Mutating a nanobody against an SCP domain-containing protein

Target, an SCP domain-containing protein from Adineta ricciae: MFKQVFCVLFGMLMLSALSYGKSSKLRPSTNEDDDANLIDLKGKNEEFEKQLLRAHNDLRARHCVSPLRLDKDLSRRAQQQAQRLADSNGMSQSRPSDLGQNMFMKSVFGGRTNEKIHGDEVANEWYRGGKSYNYNRGGFSMETGSFTQLVWKNSQRIGVGIAYTADGQTEYVIAYYSPPGNFGNQYRENVLPAKC

Starting nanobody, numbered sequentially like the target: QVQLVESGGGVVQAGGSLRLSCAASGSTLSAFTVAWYRQAPGNVRRLVAAIMRYTDKTNYEDSVRGRFTISRDNAENTVSLQMNSLKPEDTAIYYCNVFGGGGSPDSDWNSWGQGTQVTVSS

Predicted structure:
Amino acid sequence: MFKQVFCVLFGMLMLSALSYGKSSKLRPSTNEDDDANLIDLKGKNEEFEKQLLRAHNDLRARHCVSPLRLDKDLSRRAQQQAQRLADSNGMSQSRPSDLGQNMFMKSVFGGRTNEKIHGDEVANEWYRGGKSYNYNRGGFSMETGSFTQLVWKNSQRIGVGIAYTADGQTEYVIAYYSPPGNFGNQYRENVLPAKC
Amino acid sequence: QVQLVESGGGVVQAGGSLRLSCAASGSTLSAFTVAWYRQAPGNVRRLVAAIMRYTDKTNYEDSVRGRFTISRDNAENTVSLQMNSLKPEDTAIYYCNVFGGGGSPDSDWNSWGQGTQVTVSS
């Protein structure tokens, strides 16, 4: 693996030391190997989910808003959408009308994205949009929308999904939020300055 | 309400060059990772090149590395794909897309654009 996986997140420490390589399709597979791979993948996704939640709640605390809680049904839905993105190579970019959403994509060409991205990296990329947010005017823009959803005061629950393309070159992350953020003219009440 | 329009395709002889452009309205591309995809007849759409948000680091599919260059022009709010030394196997519809934005309930992504056809003849 000579490709450098680079996530555009300032000050983030890359903690993904564990590498999990895909077996060659020439290697015989058994039920035991399939079960072990499934269990390992579930464990890795659950750790990512916890990392992303913790990173959200650290950032939300800076903005004087309550922590989010994980919701299993939201994570199931987020995982389904992440998988649709991975299976369609980014084509299926839709969102349920009843949820807020953040989305992340990272690609490594010429290799496999075997390094698991850390939840801090993803949260900080979404948070970085806040550098251009105008608190006096408020409102939505595509540049700031990931930030405003992340710190949205009235959002209470989060679901997280992560999936990889079949060639292993691209990872997609979906976060769903309920109640949804970025809604109506509620930005001043829901997007508080970082004063805590 | 980001709208993406691809342009710059055409018919060119093998060894020739084309420059594709991805333009956005309703938002600034500088805040996004932008990627070019292509779809050859009878095949799935595949990632070709990407330019990362904030750092502008670039990545390329192996078959185009050294021949294609993705670049960002923030003043024009465009992302371009310079395609040199074109081969018949580069024939495809080329599409751009963006990643990294949060959505509004009233502001979903538009569908993928129509794309721009690139045809490379022998």

All structures and binding changes here are computed predictions, not measurements.

Q: Are N59T and W109F together predicted to improve on the starting design, our first incumbent?

A: No, they come out roughly equal. In CDR2, residue 59 trades target F109 for S107. In CDR3, the smaller ring still meets target M142, so tryptophan seems unnecessary.

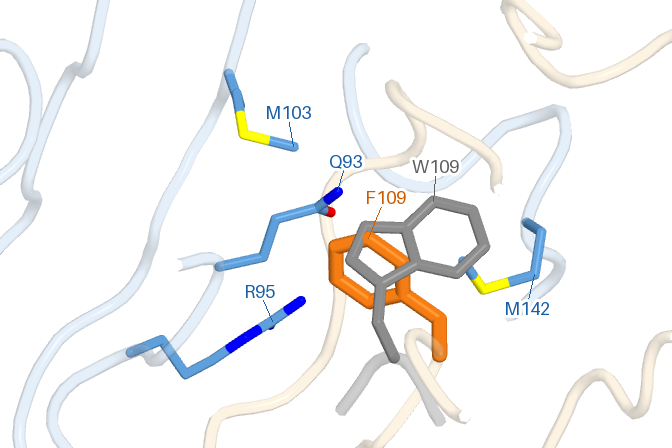
W109F near target Q93, R95, M103 and M142, with the old side chain gray, the new one orange and target residues blue. In every panel, a dashed line is a polar contact in that particular model; the text follows the consensus of the predictions, so the two can differ.

Q: Would S27M with S104I be expected to mature affinity?

A: No, predicted affinity stays flat. CDR1 residue 27 still touches target M142. In CDR3, isoleucine gives up serine's hydrogen bond to the target's N182 backbone but reaches F140 and M142 as the pose shifts, perhaps an even trade.

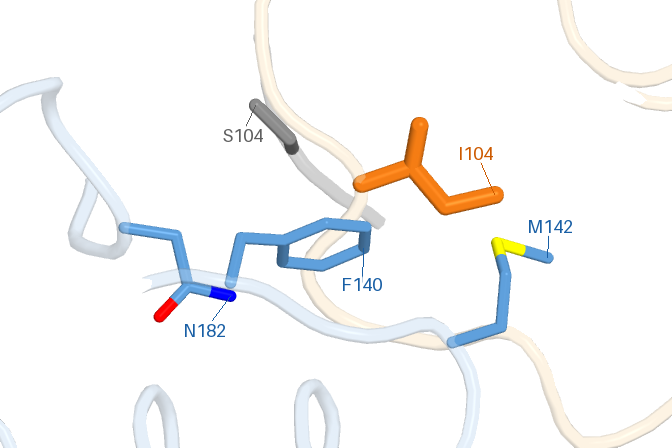
S104I beside target F140, M142 and N182.

Q: Do F32Y and S104Y tend to improve or spoil modelled binding?

A: They tend to spoil it. CDR1 residue 32 stays against target M142. Y104 reaches target F140 and M142 but drops the hydrogen bonds to R95 and N182, and the shifted binder lets go of target F109. This step cannot apportion the blame.

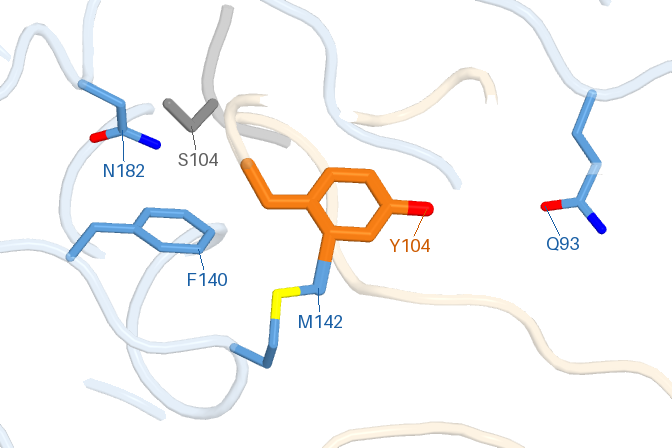
S104Y with target Q93, F140, M142 and N182.

Q: Would W109D make the binder better?

A: Probably not; the prediction looks unchanged. Aspartate leaves target M142 and only grazes Q93 and S94. The pose shifts, and framework Y37 gains a hydrogen bond to the target's N89 backbone, possibly compensating.

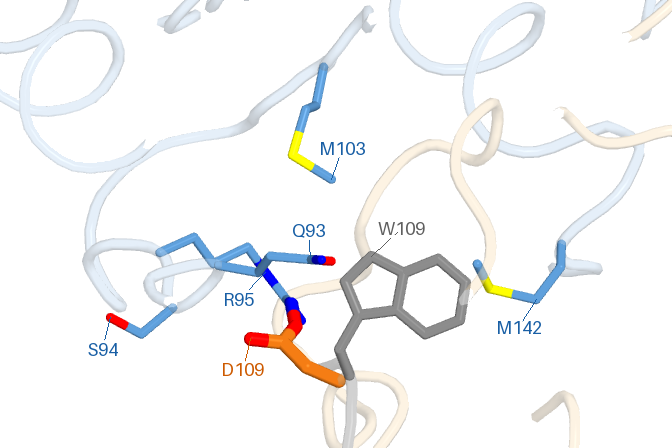
W109D among target Q93, S94, R95 and M142.

Q: Is F99Y predicted to beat the incumbent?

A: No, they are about level. This CDR3 ring keeps target M103 and M105, loses Y172, and adds hydrogen bonds to Q93 and the G90 backbone. The polar gains may merely offset lost packing.

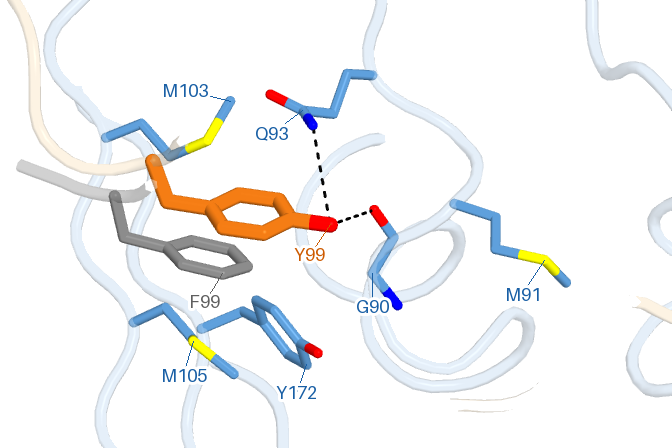
F99Y amid target G90, Q93, M103, M105 and Y172.

Q: Would F32Y alone count as affinity-maturing?

A: No, it erodes predicted affinity. Either ring rests against target M142, so the contacts do not explain the loss. It could, however, account for the earlier setback alongside S104Y.

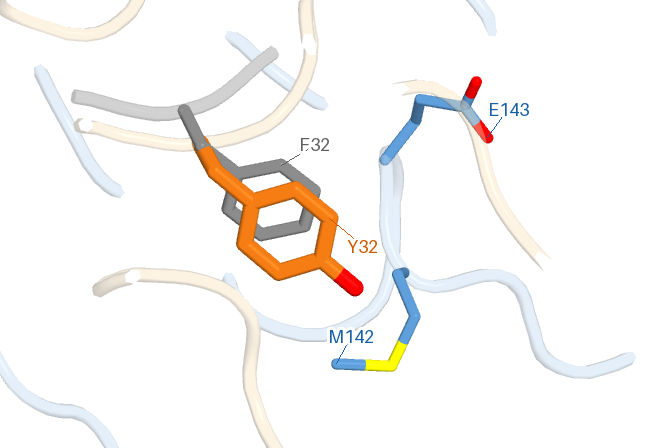
F32Y next to target M142 and E143.

Q: Does R53K help or harm predicted binding?

A: It seems to do neither. This CDR2 residue stays against target E125, now with a salt bridge. But the pose shifts, parting binder L47 and E61 from target F109 and binder F99 from target M103, which may cancel the benefit.

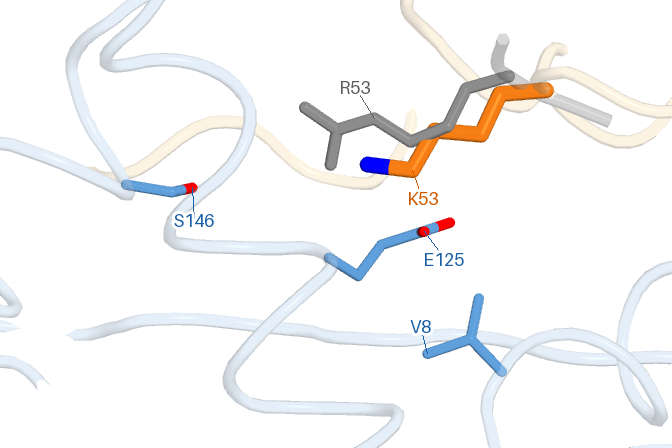
R53K with target V8, E125 and S146.

Q: Would V98Y give a better binder?

A: Probably not; the model sees little difference. The CDR3 valine only brushes target Q93, whereas tyrosine reaches M142. Meanwhile, binder L47 and E61 lose touch with target F109.

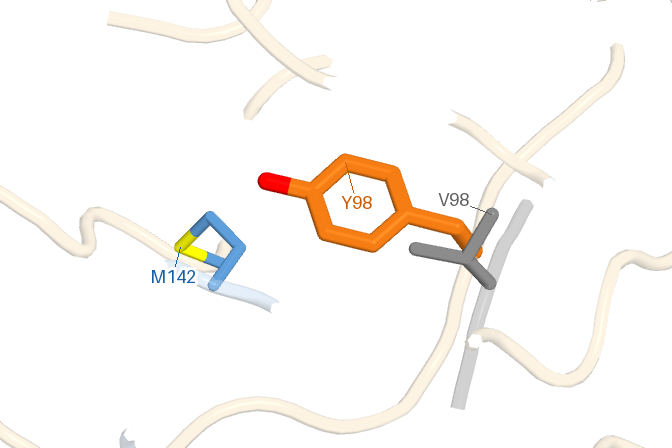
V98Y beside target M142.

Q: Are T28Y and R53I predicted to improve on the incumbent?

A: No, they are a step backward. CDR1 residue 28 loses its hydrogen bond to target E143, and residue 53 leaves target E125 without finding a steady partner. Both swap polar groups for less suitable neighbors of glutamate, so either could be responsible.

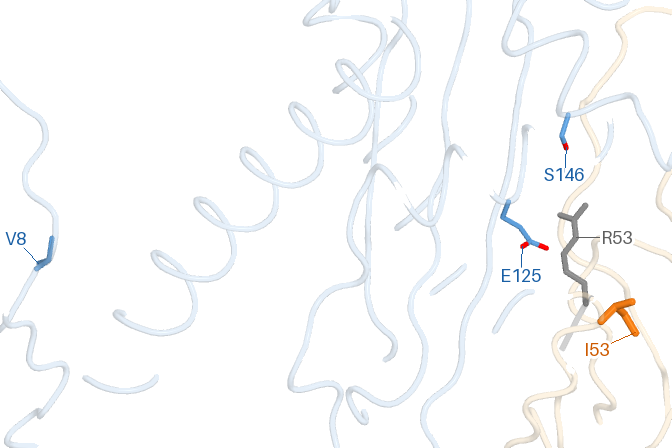
R53I with target V8, E125 and S146.

Q: Is M52Q expected to mature affinity?

A: Yes, predicted affinity improves, and this becomes the incumbent. The CDR2 methionine scarcely reaches target V8 and S107, while glutamine hydrogen-bonds to target E125 and the M105 backbone. Its amide likely turns an underused position into a polar anchor.

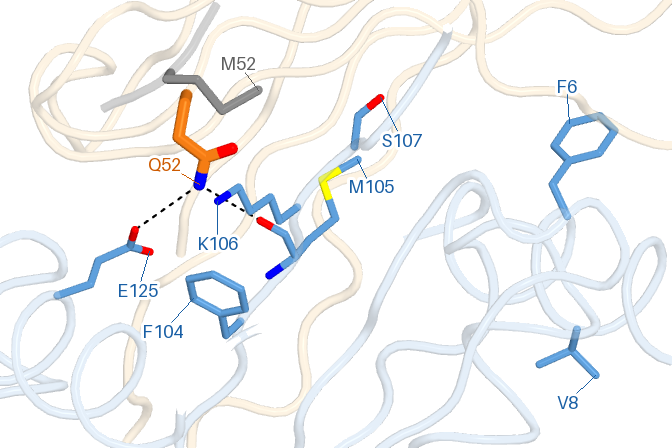
M52Q near target V8, M105, S107 and E125.

Q: Do Y54A and N59D improve or spoil modelled binding?

A: They tend to spoil it. In CDR2, alanine keeps target R128 but loses E125 and the hydrogen bond to the G129 backbone. D59 still hydrogen-bonds around target S107 and F109. The missing ring is a plausible cause, though the new charge may also matter.

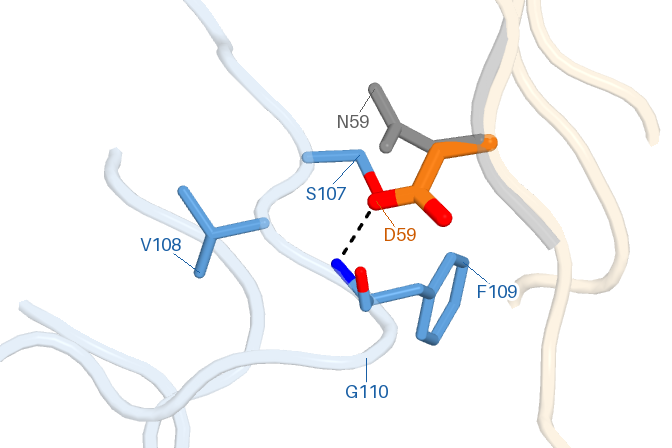
N59D beside target S107, V108, F109 and G110.

Q: Would F99P make the binder better?

A: Probably not; the prediction looks worse. Phenylalanine nestles among target G90, M103, M105 and Y172, whereas proline only skims Q93 and M103. It probably leaves this largely hydrophobic patch unfilled and may distort CDR3.

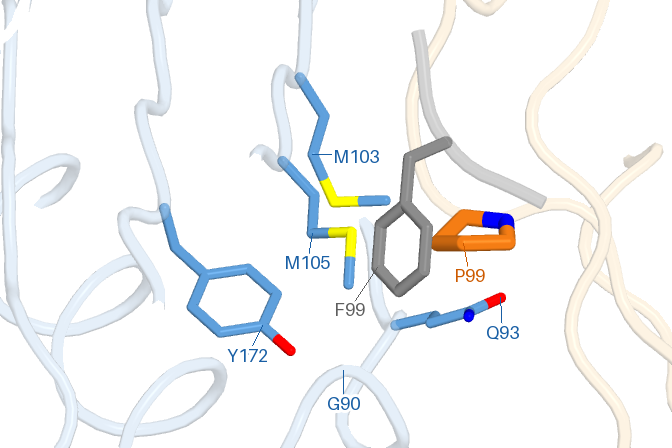
F99P amid target G90, Q93, M103, M105 and Y172.

Q: Are F32V and Y54Q predicted to outdo the incumbent?

A: No, they fall behind. V32 still meets target M142, and Q54 still meets target E125 and R128, but the hydrogen bond to target G129 disappears, as does binder Q52's bond to target M105. Losing either aromatic ring could be the cause.

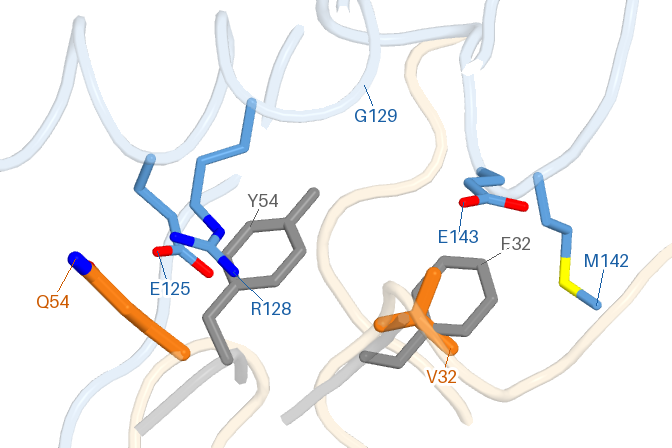
Y54Q and F32V with target E125, R128, G129, M142 and E143.

Q: Would Y54F with S104N be considered affinity-maturing?

A: Yes, the predicted gain is large, and both join the incumbent. F54 lies against target E125, R128 and G129 without tyrosine's hydrogen bond, suggesting the ring matters more than the hydroxyl. Residue 104 moves from target N182 to F140 and M142, its backbone bonding to R95. The pose shifts, and framework R46 gains a salt bridge to target D167. Neither mutation can be credited alone.

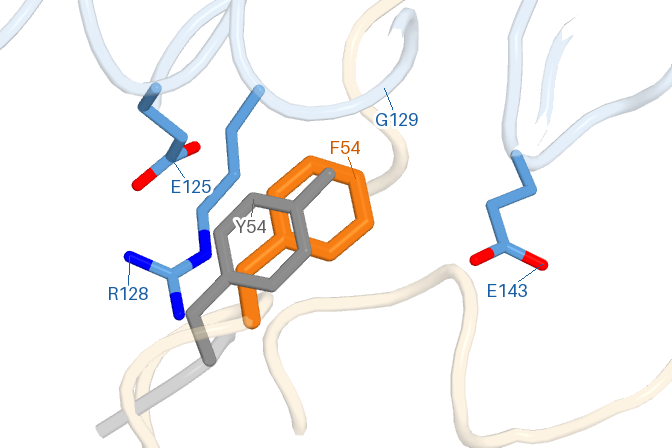
Y54F against target E125, R128, G129 and E143.

Q: Do N97G and G103T help or harm computed binding?

A: They tend to help, and both are carried forward. At the base of CDR3, residue 97 gives up only faint contact with target N89, G90 and M91. T103 bonds to the target's Q101 backbone through its side chain instead of its main chain, keeping the bond to N182. Binder G102 gains a backbone bond with target M142. The loop may sit better, though the two effects cannot be separated.

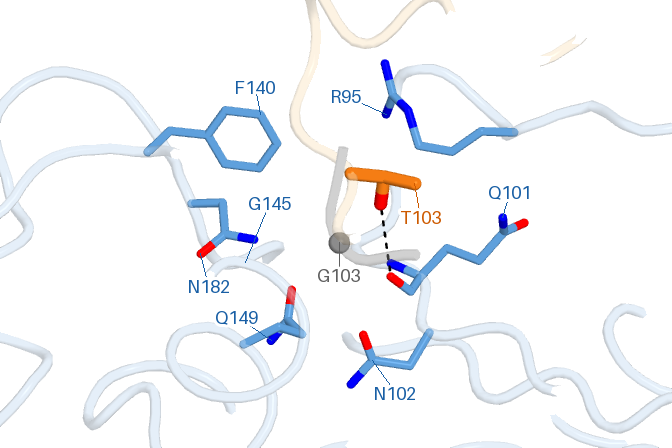
G103T near target Q101, N102, F140 and N182.

Q: Would N59D with G100S make the binder better?

A: Probably not; the pair is predicted to be worse. D59 bonds to target S107's side chain instead of its backbone. In CDR3, S100 reaches target M142, but binder V2 and G102 lose that residue, and binder R53 loses its bond to target S146. Serine may disturb the loop, though N59D also featured in an earlier losing pair.

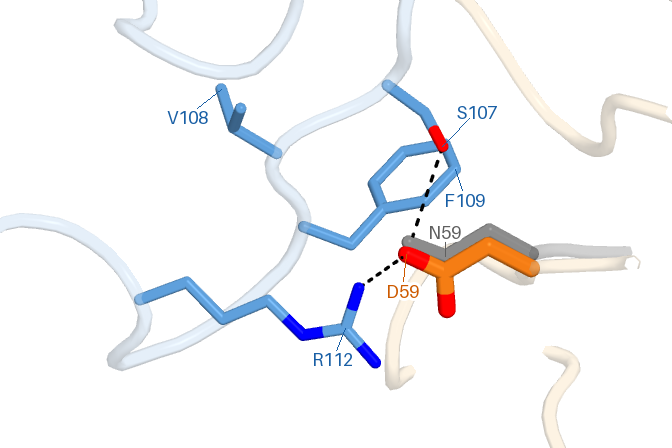
N59D with target S107, V108, F109 and R112.

Q: Is A31W predicted to improve on the incumbent?

A: No, it is roughly equal. Like alanine, this CDR1 tryptophan touches target M142 and E143, and it adds a hydrogen bond to E143. Binder R53 and T103 lose bonds to the target backbone at M142 and Q101, perhaps offsetting that.

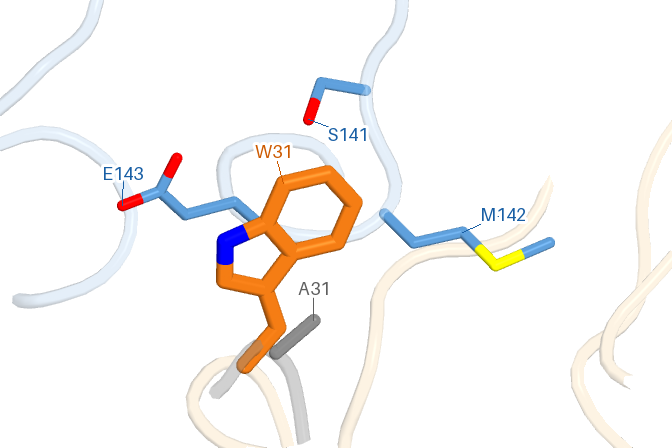
A31W beside target S141, M142 and E143.

Q: Which design is best overall?

A: The one carrying M52Q, Y54F, N97G, G103T and S104N. It is predicted to bind far better than the start, with a confidently modelled interface.

Its sequence: QVQLVESGGGVVQAGGSLRLSCAASGSTLSAFTVAWYRQAPGNVRRLVAAIQRFTDKTNYEDSVRGRFTISRDNAENTVSLQMNSLKPEDTAIYYCGVFGGGTNPDSDWNSWGQGTQVTVSS

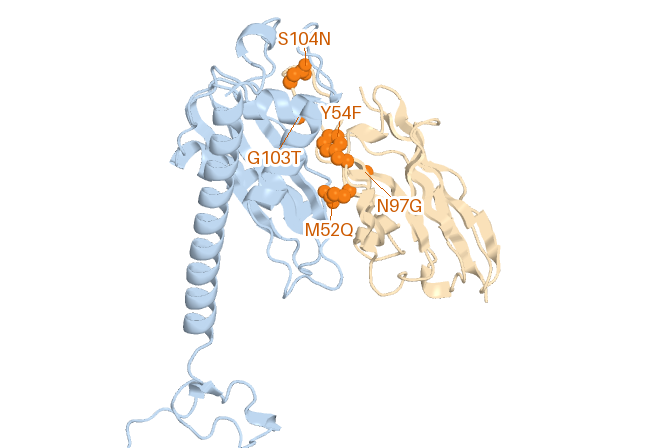
The final complex, with the target pale blue, the binder pale orange and side chains that differ from the start as orange spheres.

Q: What does this target want from a binder?

A: The predictions favor aromatic rings on three patches: binder F99 against target M103, M105 and Y172, F32 against M142, and F54 along E125, R128 and G129. Tyrosine is tolerated at binder position 99 but disfavored at 32.

They also favor well-placed polar groups. Binder Q52, the one gain isolated to a single mutation, links target E125 and the M105 backbone. A basic residue suits binder position 53, near that same glutamate. In CDR3, T103 and N104 fit beside target Q101, F140 and N182, although each helped only as part of a pair, as did G97 and F54.

Extra bulk at binder positions 31 and 98 brings no predicted benefit, and position 109 is permissive. The predictions argue against proline at 99 and, less firmly because these came in pairs, against removing the ring at 32 or 54, tyrosine at 28, isoleucine at 53, aspartate at 59 and serine at 100.